# Side-chain changes in a minibinder against an SRPBCC family protein

The target is an SRPBCC family protein from Alphaproteobacteria, and the sequence used may be just one domain of it.

Target sequence: MIYHEHTRSIDATPEEVWSVLGRFMHIDEFAPEVKSVDALTDGADGRGSKRRCHFENGTSLVEEVIDWQANRGYTVRLSEMAAMPLREANAGIAIEPLARGRSKVRRGMQYRVKYGPLG

The site spans strands, helices and the loops between them, and the binder is a 72-residue helical miniprotein. Every structure and effect described here is computed, not measured.

Starting binder: MDEDFDFEEEFEKLSLEELKEKIKELDKEIKELMKELKNGGVSDPISIAKFFDVTFARLIASLVLLKKKKRQ

Backbone model:
Amino acid sequence: MIYHEHTRSIDATPEEVWSVLGRFMHIDEFAPEVKSVDALTDGADGRGSKRRCHFENGTSLVEEVIDWQANRGYTVRLSEMAAMPLREANAGIAIEPLARGRSKVRRGMQYRVKYGPLG
Amino acid sequence: MDEDFDFEEEFEKLSLEELKEKIKELDKEIKELMKELKNGGVSDPISIAKFFDVTFARLIASLVLLKKKKRQ
């Protein structure tokens, strides 16, 4: 299992951070690498919500929420990553409250690389 | 990105219009990094780390922009 992680502290409450990051179907409004989003599920965002992200470089993938904790983060399973040598790919955001209205924000991705005759 | 650099403090010093311009610069940089990640199959660890750093700075800029709009 390969894992990449990035963590920074921010002078913003978890609720303030979530007011941006928690808008699951609107990630293209604050993530410039995402050109557009197709909402694949209806209703309130949460576990089972699914989006297709179209990236500025012409690639796309599907993200399905497998864990969702309001004001604390979410985990998505990545799929439909055509021609990529990846499988079992998950990505996530975690928001940890700190003192004095600050937060620690962690972004990560984990995956396995395909091996064998198919990969 | 320098670990000692405080993006939030830097962005707070900017006017609303200056921060919007900084965001455009960050957006351009992120789009260029996406092209590098796609082209030639580049999987350079330094380029990946830079992509995460710049996209994190962009998130911070969004939060500072939101705060300035609510106070201005």

Binder helix 3 supplies most of the starting interface. Its F52, D53 and F56 lie on the target's strands around H6, R8 and R107, while its L59 and L63 meet a hydrophobic patch formed by target I10, V17, V20 and L21. Helix 2 covers the target loops bearing P32, E33, E56 and N57, and helix 1 reaches target D11. Each mutant is built on, and compared with, the working design, meaning the best binder so far.

## A49K

Computed binding goes up with A49K. The alanine, on helix 3, has no consistent partner, whereas the longer lysine reaches the target's strands and rests against H4. Binder I48 also picks up target Y111, and binder K67 forms a salt bridge with target E16. The benefit may therefore combine extra reach with better seating of the whole helix. K49 joins the working design.

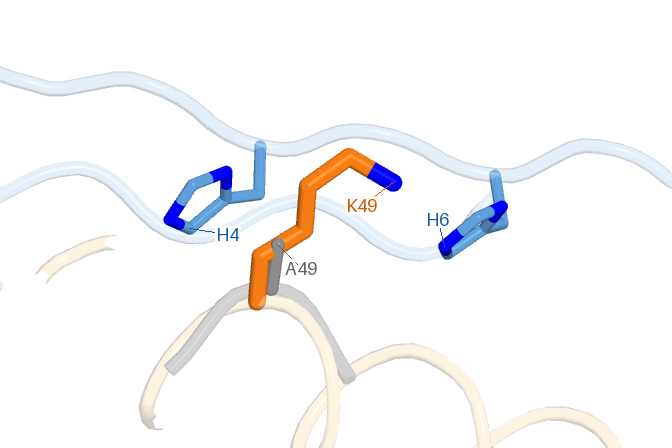
A49K beside target H4 and H6, with the old binder laid onto the new pose, the old side chain gray, the new one orange and target residues blue. Each close-up shows one of several predicted models, with close polar atoms joined by dashes; the text counts only contacts that most of the models share.

## R58L/L59Y

This pair comes out far behind in the prediction. In the working design, R58 leans on target P32, and L59 sits against target L21 and F30. The mutant cannot be placed reliably, so its contacts are unknown. A bulkier ring with a polar hydroxyl may fit poorly where the leucine sits, but losing the arginine could matter too.

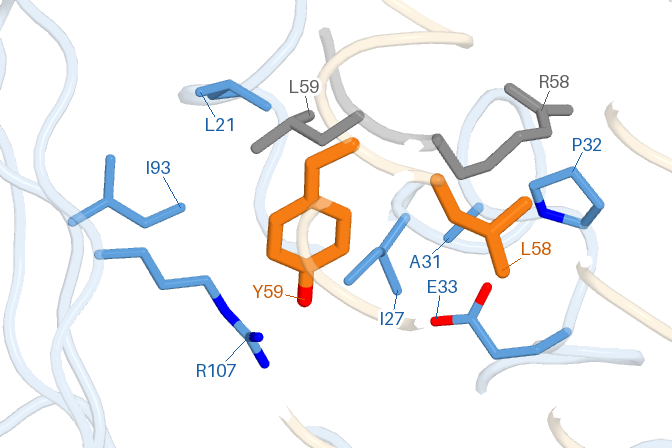
R58L/L59Y among target residues including L21, P32, E33 and R107.

## T55S

Predicted binding is essentially unchanged by T55S. The threonine, on helix 3, touches target E33 and hydrogen-bonds to target R107. Serine keeps the hydroxyl, lacks the methyl and only grazes those residues, which suggests that neither contact contributes much. The working design keeps threonine.

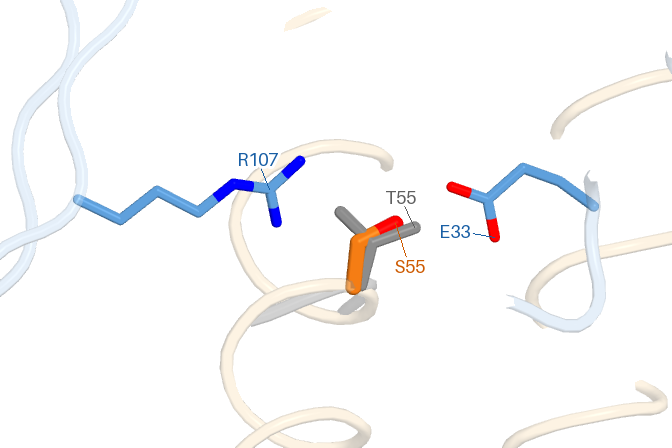
T55S next to target E33 and R107.

## I30F/M34F/F52A/L63F

Computed binding goes down sharply with these four changes, and no dependable pose emerges. F52 normally lies across the target's strands, touching H4, E5, H6, R107, G108 and M109, a surface alanine cannot cover. The other changes put rings where the binder meets target E33 (position 30), the E33/F55/N57 cluster (34) and the hydrophobic patch (63). Losing F52 is a plausible cause, though crowding elsewhere cannot be separated from it.

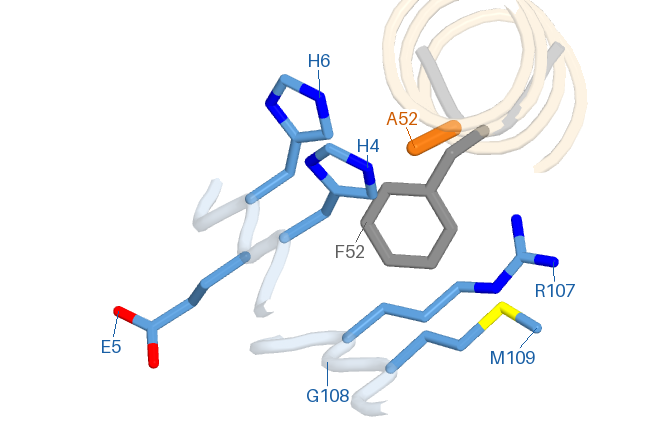
F52A against target H4 to H6 and R107 to M109, with the mutant laid onto the earlier design's pose.

## D53V

The predicted effect of D53V is negative. Aspartate, on helix 3, both touches target H6 and hydrogen-bonds to it, while valine keeps only the touch. The three contacts that arrived with A49K also disappear, and new ones to target R8 and D11 evidently do not compensate. The hydrogen bond may help hold the helix in register, and D53 stays.

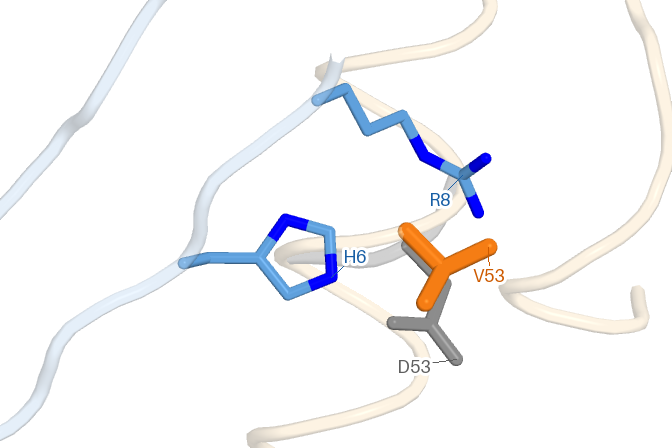
D53V near target H6 and R8, with the old binder laid onto the new pose.

## I60L

I60L comes out about level in the prediction. Isoleucine, on helix 3, rests on target R8, and leucine reaches both R8 and I10. The pose shifts, bringing binder E12 against target I10 and D11 while binder F56 leaves target T7. This looks like an even trade, and the change is not kept.

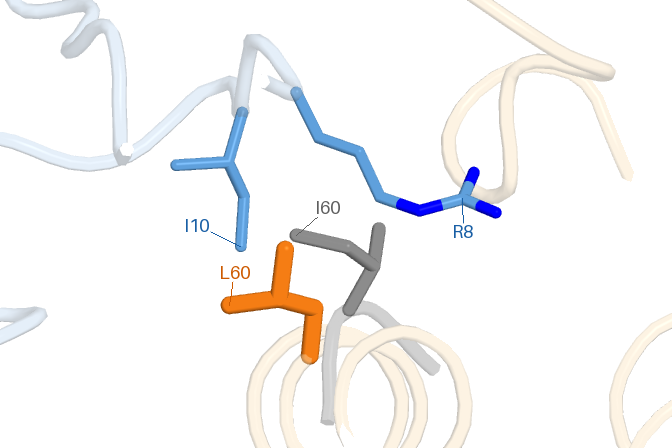
I60L alongside target R8 and I10.

## M34K/S43R/F56R/L59A

Predicted binding is greatly reduced in this mutant, which finds no clear position on the target. Three hydrophobic contacts are altered at once: M34 on the target's E33/F55/N57 cluster, F56 on target H6, T7, R8 and R107, and L59 on target L21 and F30. An arginine at 56 would also face two target arginines, inviting repulsion. The binder's loop residue S43 only brushes target V113 and seems a weaker suspect.

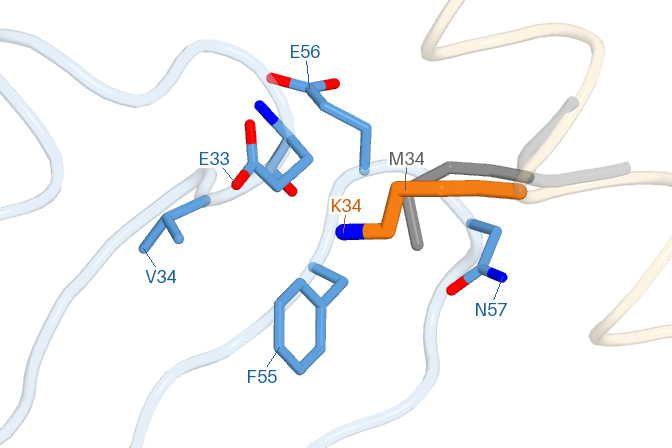
M34K near target E33, F55 and N57, with the mutant laid onto the earlier design's pose.

## I30V/F56P

The predicted effect is strongly negative, and the mutant's placement is uncertain. Valine trims the helix 2 side chain that touches target E33. Proline is probably the more damaging change, since it removes the ring lying on the target's strands and takes a backbone hydrogen bond out of the middle of helix 3. Neither change is tested alone.

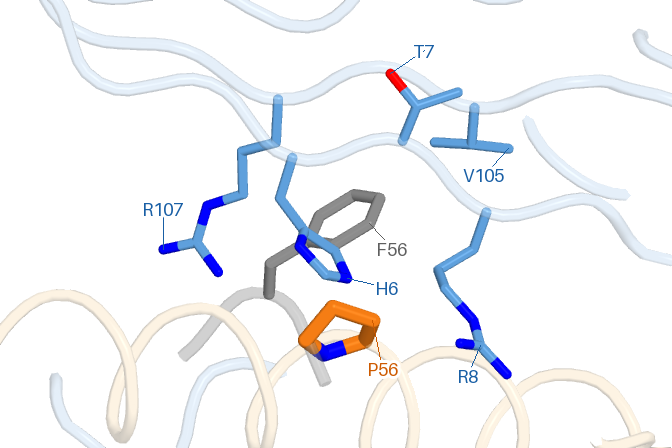
F56P facing target H6, T7, R8, V105 and R107.

## M34K

On its own, M34K sends computed binding far down. Methionine, on helix 2, nestles against target E33, F55 and N57, with a backbone hydrogen bond to N57. One might expect lysine to pair with the nearby glutamate, yet no convincing complex forms. The position seems to need a nonpolar group against target F55. This change could by itself account for the result of M34K/S43R/F56R/L59A, so that mutant says little about its other three positions.

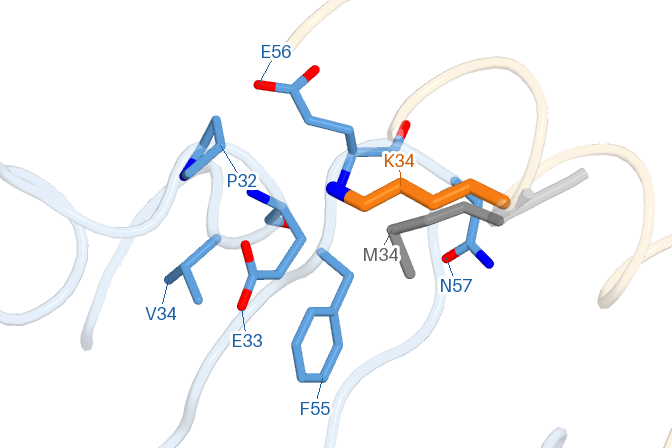
M34K among target P32 to V34 and F55 to N57, with the mutant laid onto the earlier design's pose.

## M34F/L66F

This mutant comes out far ahead in the prediction. F34 loses methionine's backbone hydrogen bond but still lies against target E33, F55 and N57, now offering an aromatic partner for F55. Toward the end of helix 3, L66 only skims target S19 and V20, whereas F66 settles onto E16 and V20. Binder K31 also gains contact with target P32 and E56.

Both rings plausibly bury more surface, though their shares cannot be separated. The result also suggests that F34 was not in itself the trouble in I30F/M34F/F52A/L63F. Both changes enter the working design.

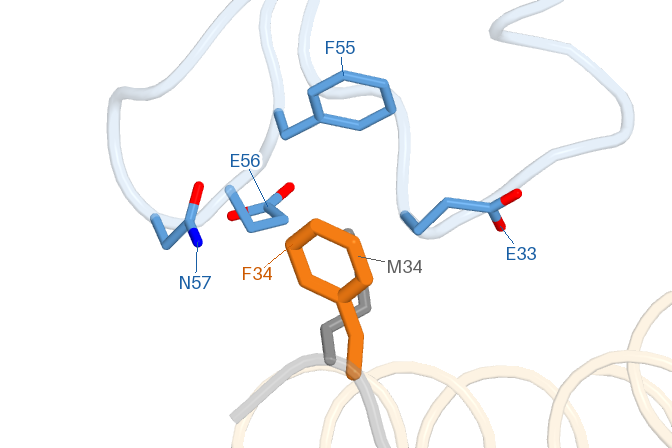
M34F beside target E33, F55, E56 and N57.

## E8Y/F51L

Predicted binding is reduced by E8Y/F51L. On helix 1, tyrosine keeps glutamate's contacts with target R8 and I10 and adds a hydrogen bond to the backbone of target D11. On helix 3, leucine fails to maintain phenylalanine's contact with target E33, and binder K67 loses its salt bridge to target E16. These losses may outweigh the new bond, although either change could be responsible.

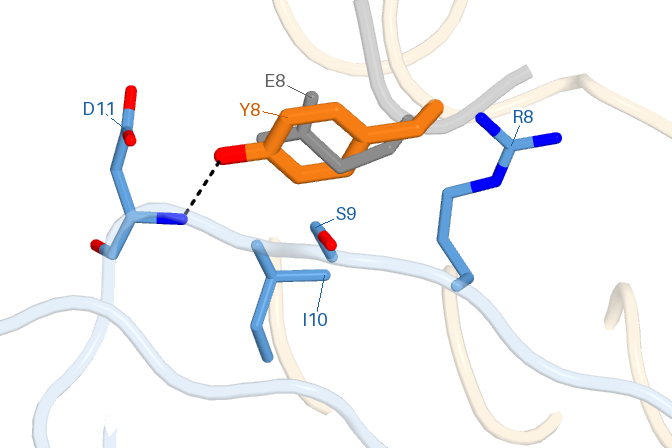
E8Y along target R8, S9, I10 and D11.

## R71Y

Computed binding holds about steady with R71Y. At the end of helix 3, a salt bridge to target D11 gives way to a hydrogen bond to target E16. The two polar contacts may be worth about the same, or both worth little. R71 remains in the working design.

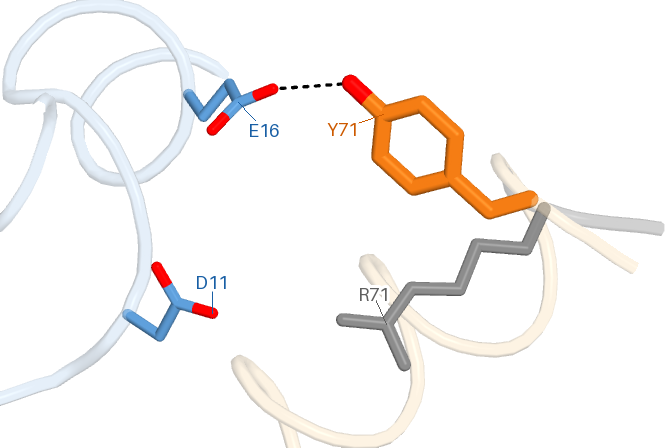
R71Y with target D11 and E16.

## F7I/I30A/T55V/K70Q

This combination falls far behind in the prediction and yields no trustworthy pose. Two changes shrink packing side chains, F7 on target R8 and I30 on target P32 and E33. Valine at 55 cannot hydrogen-bond to target R107, and glutamine at 70 cannot form a salt bridge with target E16. Since T55S gives up that hydrogen bond at no evident cost, its loss alone is an unlikely explanation. Several smaller losses may be adding up.

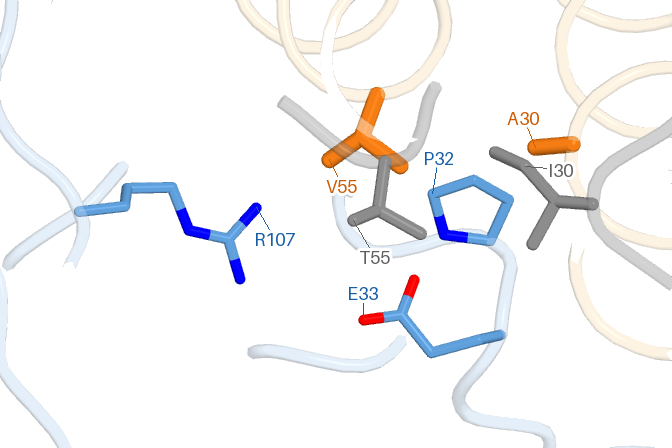
I30A and T55V near target P32, E33 and R107.

## D4E/F66L

Computed binding goes down with D4E/F66L. The longer glutamate, in the binder's opening loop, turns a glancing contact with target R8 into a firmer one. Leucine at 66 once again scarcely reaches target S19 and V20, giving up the ring's hold on E16 and V20, and binder F34 and F52 each shed some contact. This supports a real contribution from F66, although D4E prevents a clean test. Neither change is kept.

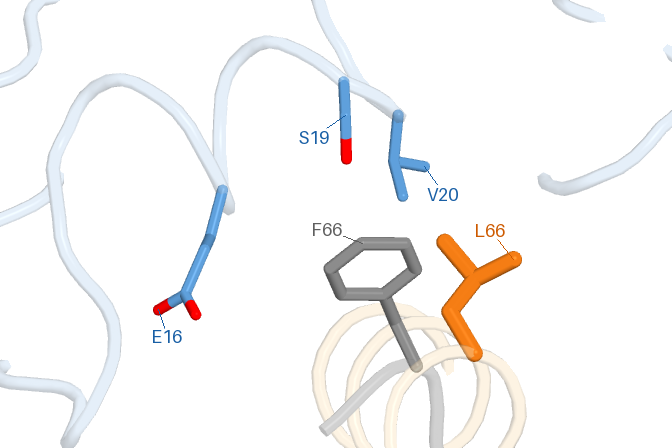
F66L beside target E16, S19 and V20.

## D27E/F34A/F51H/I60L

Here the predicted effect is large and negative, with no well-defined complex to inspect. Alanine removes the ring that meets target E33, F55 and N57, making it the leading suspect given how sensitive position 34 is. Histidine at 51 also puts a more polar ring by target E33, and glutamate at 27 lengthens the side chain on target P32. I60L, by target R8, was neutral alone in an earlier working design.

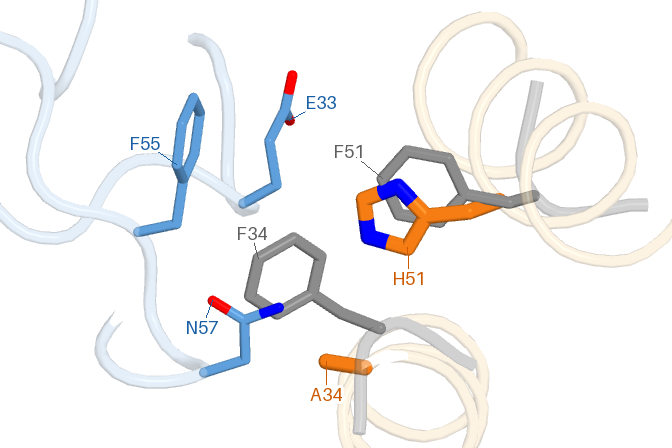
F34A and F51H near target E33, F55 and N57.

## E10F/T55S/A57I/S62T

Predicted binding is improved by these four changes. On helix 3, S62 hardly reaches target F30, while threonine, with its extra methyl, sits against it. S55 again gives up the hydrogen bond to target R107. Binder positions 10 and 57 have no lasting target contact before or after, so contacts do not explain any part they play. Elsewhere, binder E3 and E8 gain hydrogen bonds to target R8 and D11, respectively. T62 offers the most direct explanation, but it is not isolated, and all four changes are carried forward.

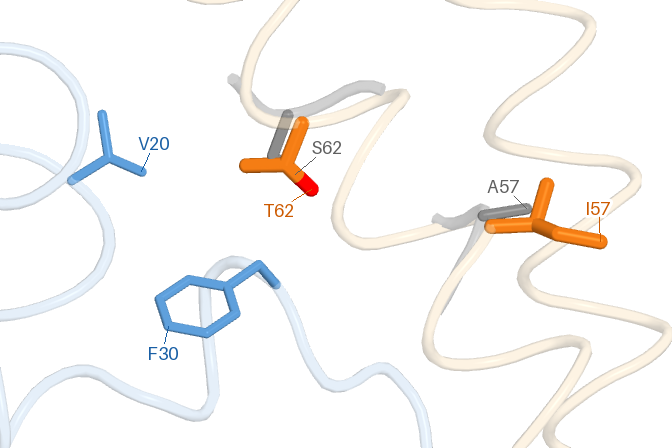
S62T and A57I with target V20 and F30.

## The resulting design

The best design overall carries E10F/M34F/A49K/T55S/A57I/S62T/L66F. It comes out far ahead of the start in the prediction, with a confidently modelled interface.

Final binder: MDEDFDFEEFFEKLSLEELKEKIKELDKEIKELFKELKNGGVSDPISIKKFFDVSFIRLIATLVLFKKKKRQ

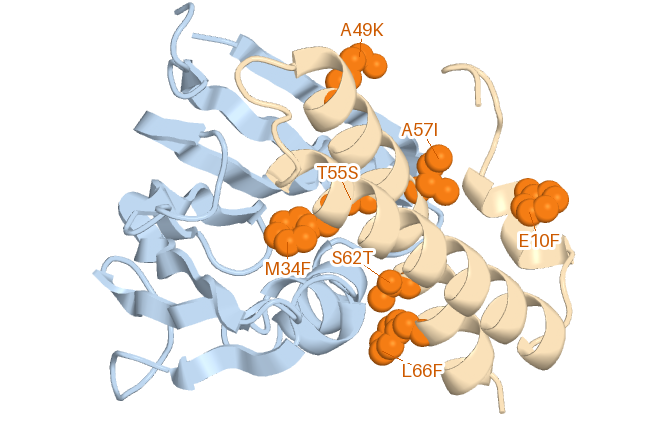
The whole final complex, with the target pale blue, the binder pale orange and side chains that differ from the start shown as orange spheres.

## What this target wants from a binder

The predictions favor a helix that covers both the target's strands and its hydrophobic patch. On the strands, binder F52 and F56 provide broad aromatic contact, D53 supplies a hydrogen bond to target H6, and the long side chain of K49 reaches target H4. Single changes support the choices at 49 and 53, while the case for the two rings rests on their contacts and on combined mutants. Farther along, the favored design lays L59, T62, L63 and F66 against target V17, V20, L21 and F30, with a ring apparently serving better than leucine at 66.

On helix 2, the predictions favor a large nonpolar residue at 34 against target F55, with phenylalanine in the best design. Binder positions 55, 60 and 71 are more forgiving, accepting serine, leucine and tyrosine, respectively.

The clearest things to avoid are lysine at 34 and valine at 53. With less certainty, because the changes came in groups, the predictions also disfavor removing the rings at 34, 51, 52 or 56, putting proline in helix 3, and replacing L59 with a much larger or smaller side chain.